# Side-chain replacements in a minibinder against gluconokinase

The target is gluconokinase from Burkholderiales.

Target sequence: MPFKLLVMGVSGCGKSTVAAGLARALGAALIEGDDHHLPQSQDKMRRGIALTDADREPWLDQLGGLLADAQGGVVLTCSALKRRYRDRLRAAEPALQIVFIEISPEEARARVAARASHFFPASLVANQFDALESPLGEPGVLPVDATRTIEAQCDAVLRWLAPAPSHS

Starting binder: PMLTIEEIKDLYYYVMMFMDDPKDQVEALRFILERLRERRRAGESGPEDEEWYEIAKRALANAKKEYEEQRRRRRRRRHHRRR

The predicted pose of the binder on its target:
Amino acid sequence: MPFKLLVMGVSGCGKSTVAAGLARALGAALIEGDDHHLPQSQDKMRRGIALTDADREPWLDQLGGLLADAQGGVVLTCSALKRRYRDRLRAAEPALQIVFIEISPEEARARVAARASHFFPASLVANQFDALESPLGEPGVLPVDATRTIEAQCDAVLRWLAPAPSHS
Amino acid sequence: PMLTIEEIKDLYYYVMMFMDDPKDQVEALRFILERLRERRRAGESGPEDEEWYEIAKRALANAKKEYEEQRRRRRRRRHHRRR
């Protein structure tokens, strides 16, 4: 059964880097969720109109479809900060496994400032932590520590995905 | 250091895609508009800056309207309970 992974977390946690490492190690496709905004939603936002759940739901369904329809393994990046977003992805791909990159607000802010990130500035990172509904305790979730090396984070995920060894 | 126009656009899309609370939207859009004003004051405005200033201004007006409606609903609920 090919792996269907979501890599989630706040801006500054390292989603794209961890996801790229996992996709390489698993031989899986990498899908950046931010590359798949619907044209209708982009147009709406350029008119100054914020998306509602009605607008986000087709986008999340499209991402879920990409996960489900992939012929092999796939790694998706998406902030996915609220449980209702994750539940929408799970509705499309019930076998979805979620890697939650845990990071403190202080470390997230520092990373945004240090890397000249194209994401949310450090002064606004707090809004994401207020929005975050922790996925811990939901089915199929592994937390990883953002302060560890990318290699260590990827290794933890690979160990989590591996079945128990069997003697052949 | 001053944000580039591309960084401002990325922030705008994040706000409009993912922030649900109009209070948070107002705060973030004010930040975005001030970054565009800084660029103008510094003479760093590029060809897209005026367009994105107008986009963010429209978004801020919409978010303020939603925030005021949210506050009215809260005041009406409080007033109703006191009867």
């Amino acid at each position: 059964m090919p792996f269907k992974l979501l890599v989630m977390g706040v801006s500054g946690c390292g989603k794209s880097t961890v996801a790229a490492g996992l996709a390489r190690a698993l031989g899986a496709a990498l899908i950046e969720g931010d590359d798949h905004h619907l044209p209708q939603s982009q147009d709406k936002m350029r008119r100054g109109i914020a998306l509602t759940d009605a607008d986000r739901e087709p986008w999340l369904d499209q991402l879920g479809g990409l996960l489900a329809d992939a012929q092999g393994g796939v790694v998706l990046t998406c902030s996915a900060l609220k449980r209702r977003y994750r539940d929408r992805l799970r509705a499309a791909e019930p076998a979805l496994q979620i890697v939650f990159i845990e990071i403190s607000p202080e470390e997230a802010r520092a990373r945004v400032a240090a890397r000249a990130s194209h994401f949310f500035p450090a002064s606004l990172v707090a809004n994401q932590f207020d929005a975050l509904e922790s996925p811990l305790g939901e089915p199929g979730v592994l937390p990883v520590d953002a302060t560890r090396t990318i290699e260590a984070q990827c290794d933890a995920v690979l160990r989590w995905l591996a079945p128990a060894p069997s003697h052949s | 250091p001053m944000l580039t126009i591309e960084e401002i656009k990325d922030l705008y899309y994040y706000v409009m895609m993912f922030m649900d609370d109009p209070k948070d939207q107002v705060e973030a859009l004010r930040f975005i508009l001030e970054r565009l004003r800084e660029r103008r004051r510094a003479g760093e405005s590029g060809p897209e800056d005026e367009e994105w200033y107008e986009i963010a201004k429209r978004a801020l007006a919409n978010a303020k309207k939603e925030y005021e409606e949210q506050r009215r609903r809260r005041r009406r609920r409080r007033h109703h309970r006191r009867r």

All structures and binding outcomes here are computed predictions, and none has been measured in an experiment.

1. K57R changes a binder residue in helix 3 that has no lasting contact with the target. Its predicted affinity about equals that of the reference, meaning the best design so far, here the starting binder. The arginine finds no partner either, and K57 stays.

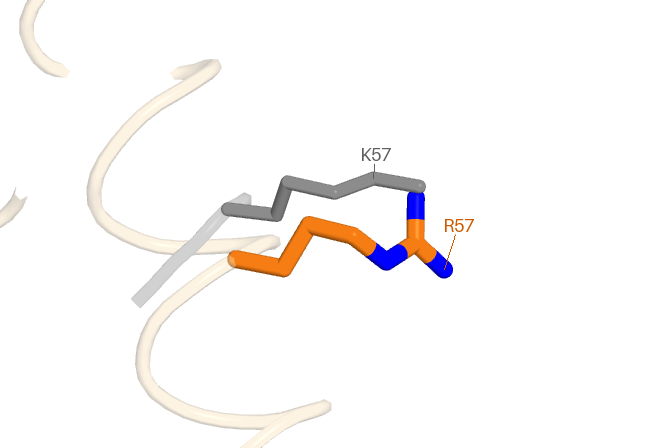
K57R, with no target residue near enough to draw; close-ups show the old side chain in gray, the new one in orange and target residues in blue. Here and below, any dashes link polar atoms that lie close in one sampled model; the discussion ignores those that don't recur across predictions.

2. D10Y, L11K and M17W come together in helix 1. D10 has no steady partner, L11 rests on target F120, and M17 lies against target H37, L51 and W59. Modelled binding is preserved, and the reference stands. K11 meets target F119 instead, while W17 keeps the methionine's partners and adds target S41 and M45. The site appears to have room for a large ring, though the set brings no net gain.

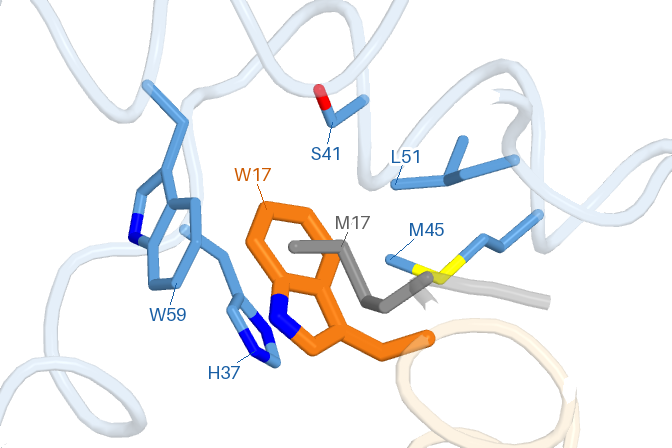
M17W with target H37, S41, M45, L51 and W59.

3. E7Q, Y14L and V15K also fall in helix 1, and of the old residues only Y14 has a steady contact, with target Q128. In predicted binding the advantage goes to the reference. L14 only grazes target S11, and K15 only grazes target L124. Losing the aromatic ring or placing a charge beside a leucine could each be costly, but this design cannot separate the replacements.

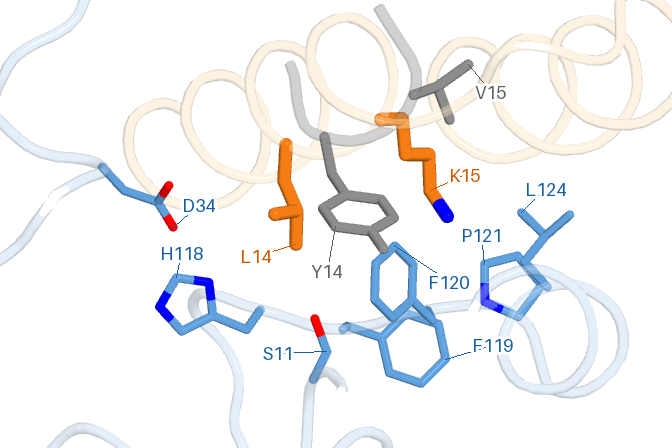
Y14L and V15K with target S11, D34, H118, F119, F120, P121 and L124.

4. I55E puts an acid where the binder's isoleucine leans on target R46. The computed affinity is level with that of the reference, so I55 stays. E55 still lies against R46, but the salt bridge from binder E51 to that arginine disappears, and the new acid forms none in its place. That may be why an apparently complementary charge adds nothing.

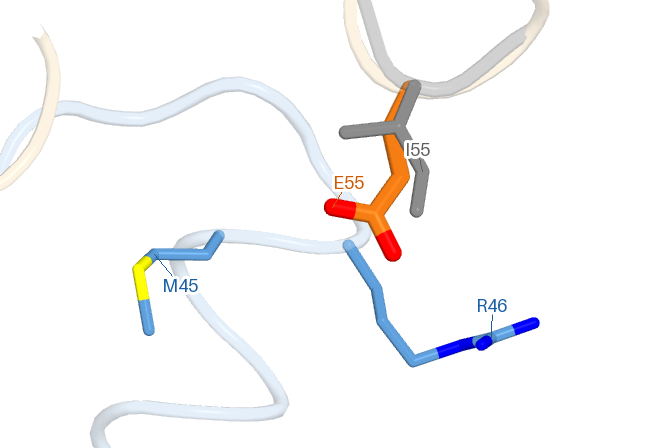
I55E with target M45 and R46, the old binder laid onto the new pose.

5. M19V shortens a binder loop residue that touches target N127. Binding is predicted to hold steady, and the replacement is not carried forward. Valine still reaches N127, which suggests that this contact does not need the full length of methionine.

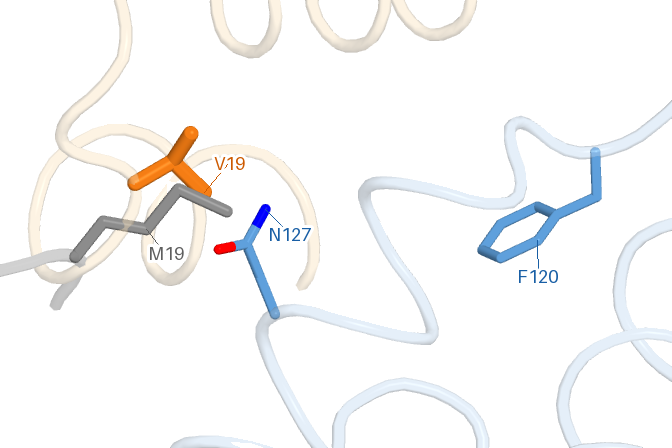
M19V with target F120 and N127.

6. M16L alters a helix 1 residue that nestles against target M45, G48, I49 and A50 and shares a backbone hydrogen bond with target L51. Against the reference, predicted binding is a tie, and M16 stays. Leucine loses G48 but keeps the rest, so a similar hydrophobic side chain seems to serve equally well.

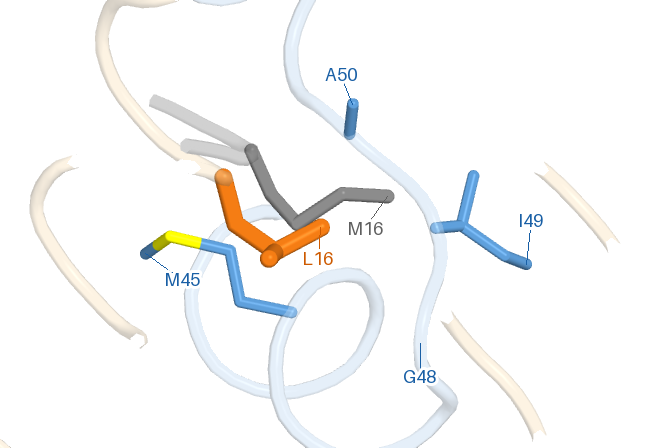
M16L with target M45, G48, I49 and A50.

7. F18H replaces a ring at the end of helix 1 that only brushes target R56, W59 and Y85. The predicted affinity conferred by F18H exceeds that of the reference, and this design takes its place. H18 lightly touches target R56 and N127, while binder M17 trades target W59 for D34. A smaller, polar ring may suit these charged surroundings, although such faint contacts do not fully explain the gain.

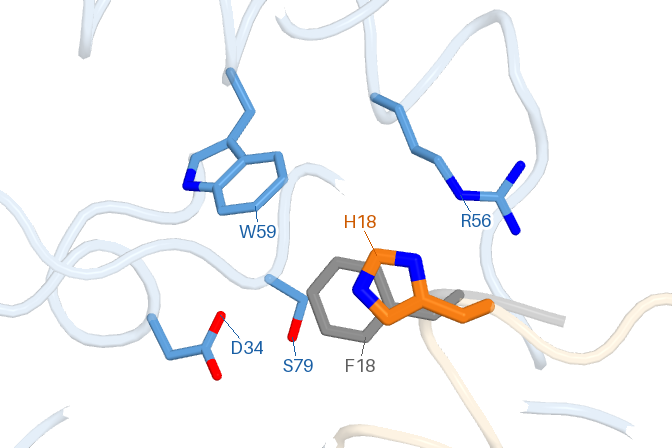
F18H with target D34, R56, W59 and S79.

8. E27T changes a helix 2 residue that sits against target P121 and hydrogen-bonds to target S123. Computed binding is preserved, and the reference is unchanged. The shorter threonine hardly reaches either partner, so the glutamate's contacts probably contribute little.

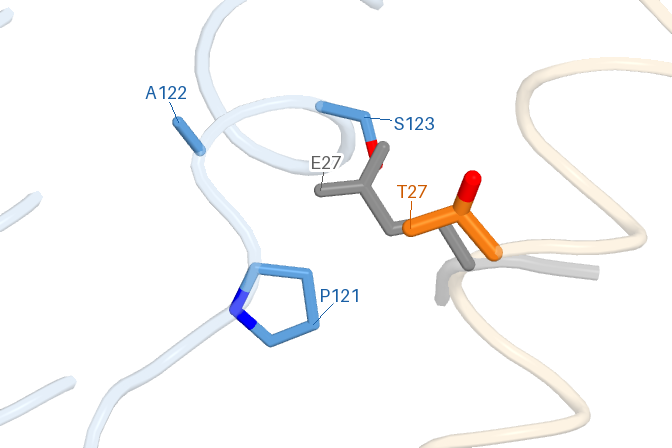
E27T with target P121, A122 and S123.

9. M2E adds a charge near the binder's N-terminus, where the methionine has no regular contact with the target. The modelled comparison with the reference is a tie, and M2 stays. The glutamate makes no steady contact either, which likely accounts for the result.

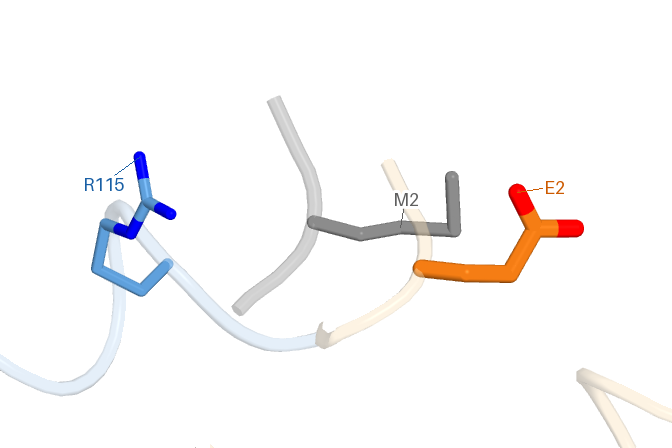
M2E with target R115.

10. D24Y enlarges a helix 2 residue that touches only target S123. Its expected affinity exceeds that of the reference, and D24Y is carried forward with F18H. The tyrosine lies across target S123, A126 and N127 and hydrogen-bonds to target D130. Elsewhere, binder H18 gains a hydrogen bond to target D34, and binder D20 a salt bridge to target K82. The gain plausibly comes from the ring covering more of this target helix, helped by the new polar links.

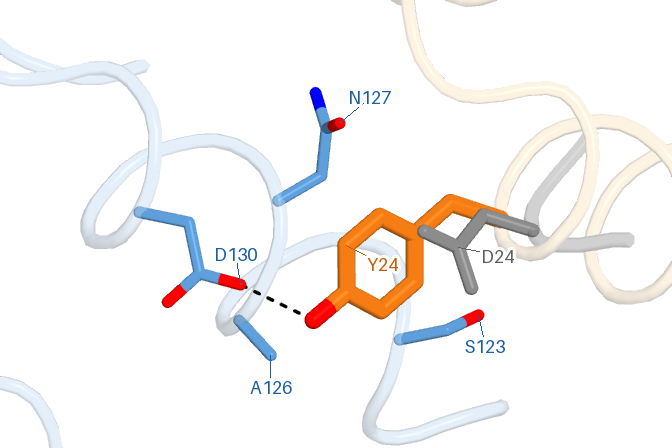
D24Y with target S123, A126, N127 and D130.

11. I55F puts an aromatic ring in place of the isoleucine beside target R46. Predicted binding is greatly diminished, and the design is dropped. F55 still meets R46, but distant contacts vanish: binder Y14 with target S11, binder M17 with target D34, and binder E27 with target S123. Since the flexible glutamate is tolerated here, the bulky, rigid ring may be disturbing how the whole binder sits.

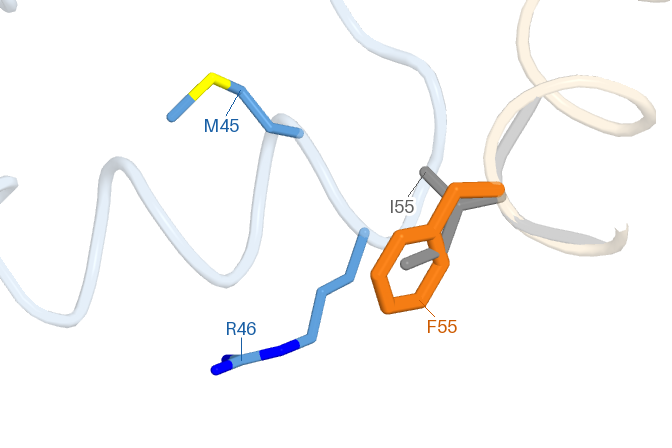
I55F with target M45 and R46, the old binder superposed on the new pose.

12. L11M changes a helix 1 residue that, in the current reference, contacts target L124. Neither design has the advantage in predicted binding, so L11 stays. Methionine settles against target F120 instead, apparently exchanging one hydrophobic contact for another of similar worth.

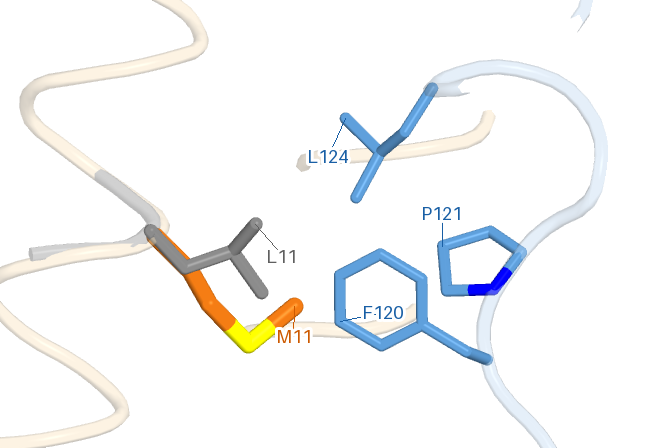
L11M with target F120, P121 and L124.

13. M16L, Y24D and R40F are made together. M16 lies on target M45 and G48 to A50, Y24 spans target S123, A126, N127 and D130, and R40 has no steady partner. The computed affinity trails that of the reference, which is kept. L16 retains the methionine's contacts and F40 makes none, but D24 reaches only S123, and the links from binder H18 and D20 to target D34 and K82 are lost. Undoing the tyrosine is the likeliest cause, given the single replacements in designs 6 and 10.

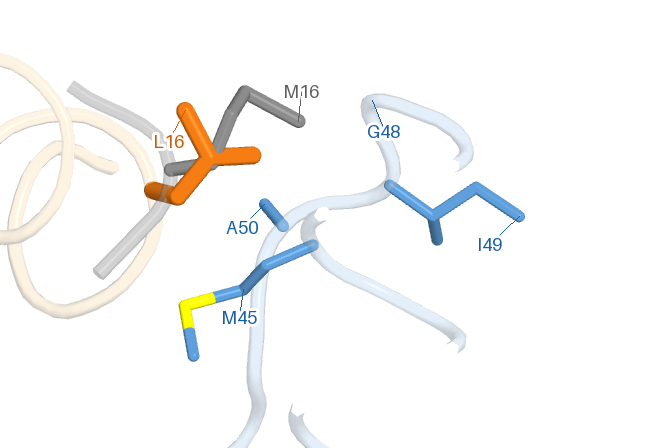
M16L beside target M45, G48, I49 and A50.

14. E7Q, Y14F and P47A are combined. In the reference, E7 forms a salt bridge with target R115, Y14 contacts target S11, L124 and Q128 with a hydrogen bond to the last, and P47 is off the interface. Modelled binding is enhanced, and this design becomes the reference. F14 keeps the same neighbours without the hydrogen bond, while Q7 and A47 have no steady partners. Set beside design 3, this suggests that the ring matters more than its hydroxyl. The contacts do not explain the gain, and no single replacement can be credited.

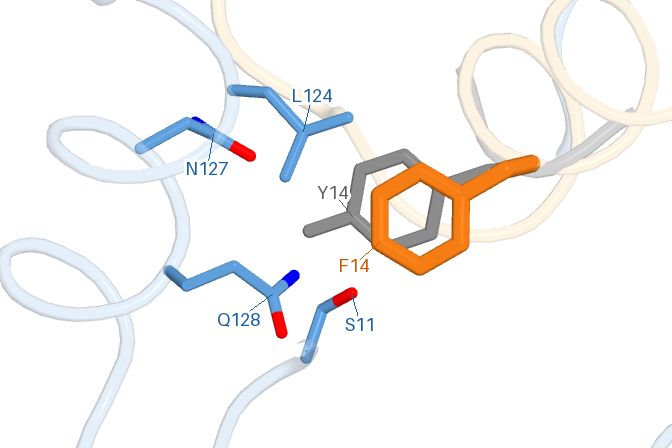
Y14F with target S11, L124, N127 and Q128.

15. M19K, Y24K and W52Y all alter the interface. M19 touches target L124 and N127, Y24 covers the target helix from S123 to D130, and W52 leans on target R46. Predicted binding favors the reference by a wide margin. The binder shifts: K19 meets target A50, K24 keeps only target S123, and Y52 is out of contact. Binder L11, F14 and M16 also lose target F120, S11 and M45, respectively. The lysines may be poor substitutes for side chains that cover partly nonpolar surface.

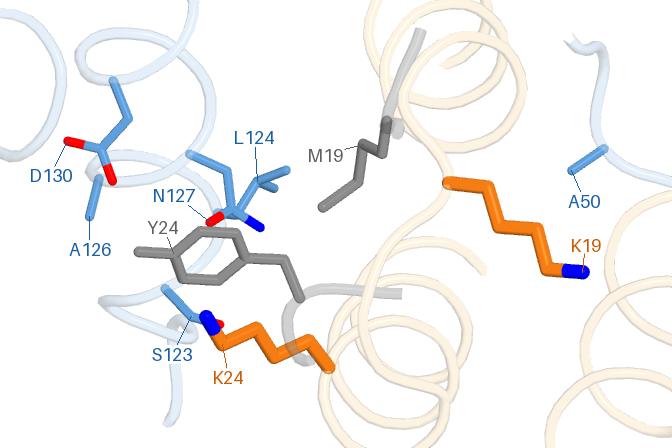
Y24K and M19K with target A50, S123, L124, A126, N127 and D130.

16. M19V, W52Y and R78P replace the methionine on target L124 and N127, the tryptophan on target R46, and a helix 3 arginine outside the interface. The expected affinity about equals that of the reference, which stands. V19 skims target R56, L124 and N127, Y52 and P78 have no steady partners, and binder E51 loses its salt bridge to R46. W52Y is tolerated here, which points to one or both lysines as the likely trouble in design 15.

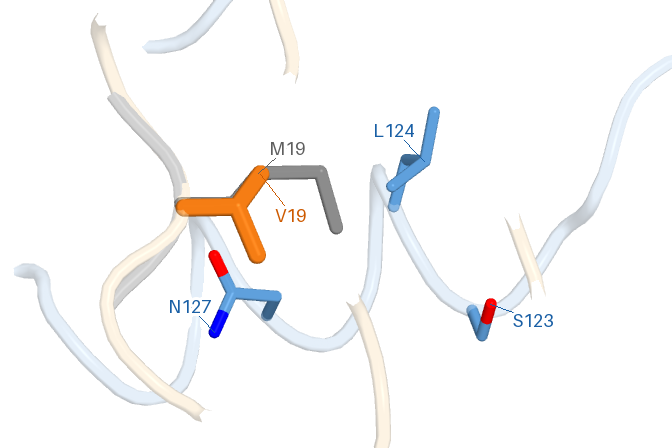
M19V with target S123, L124 and N127.

The best design overall is design 14, which carries E7Q, Y14F, F18H, D24Y and P47A. It is predicted to bind far better than the starting binder, and its interface is modelled with confidence.

Final binder: PMLTIEQIKDLYYFVMMHMDDPKYQVEALRFILERLRERRRAGESGAEDEEWYEIAKRALANAKKEYEEQRRRRRRRRHHRRR

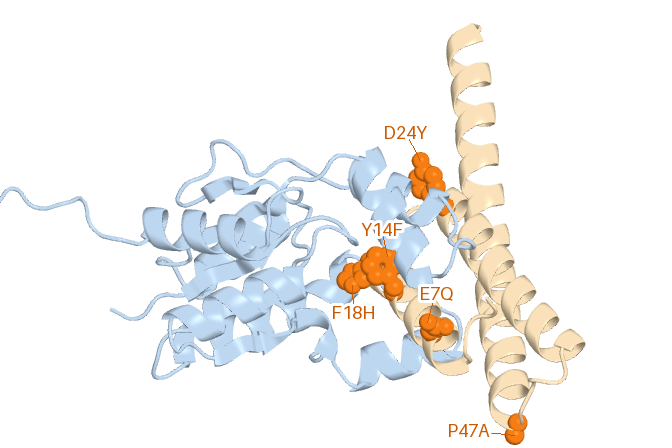
The final complex, with the target in pale blue, the binder in pale orange and side chains that differ from the start as orange spheres.

The predictions favor a binder whose helix 1 presents hydrophobic side chains: leucine or methionine at 11 against target F120, the same at 16 against target M45, I49 and A50, and methionine at 17 beside target H37. Position 14 appears to want an aromatic ring near target L124 and Q128, with no need for a hydroxyl. The clearest gains come from rings that can also hydrogen-bond: histidine at 18 facing target D34, and tyrosine at 24 lying along the target helix to reach D130.

Helix 3 meets target R46 and G48, and its position 55 accepts isoleucine or glutamate. The predictions argue against phenylalanine there and against aspartate at 24. Leucine at 14 and lysines at 15, 19 and 24 are also best avoided, although that evidence comes only from combined replacements. Single replacements away from the interface, at 2 and 57, leave predicted binding about the same.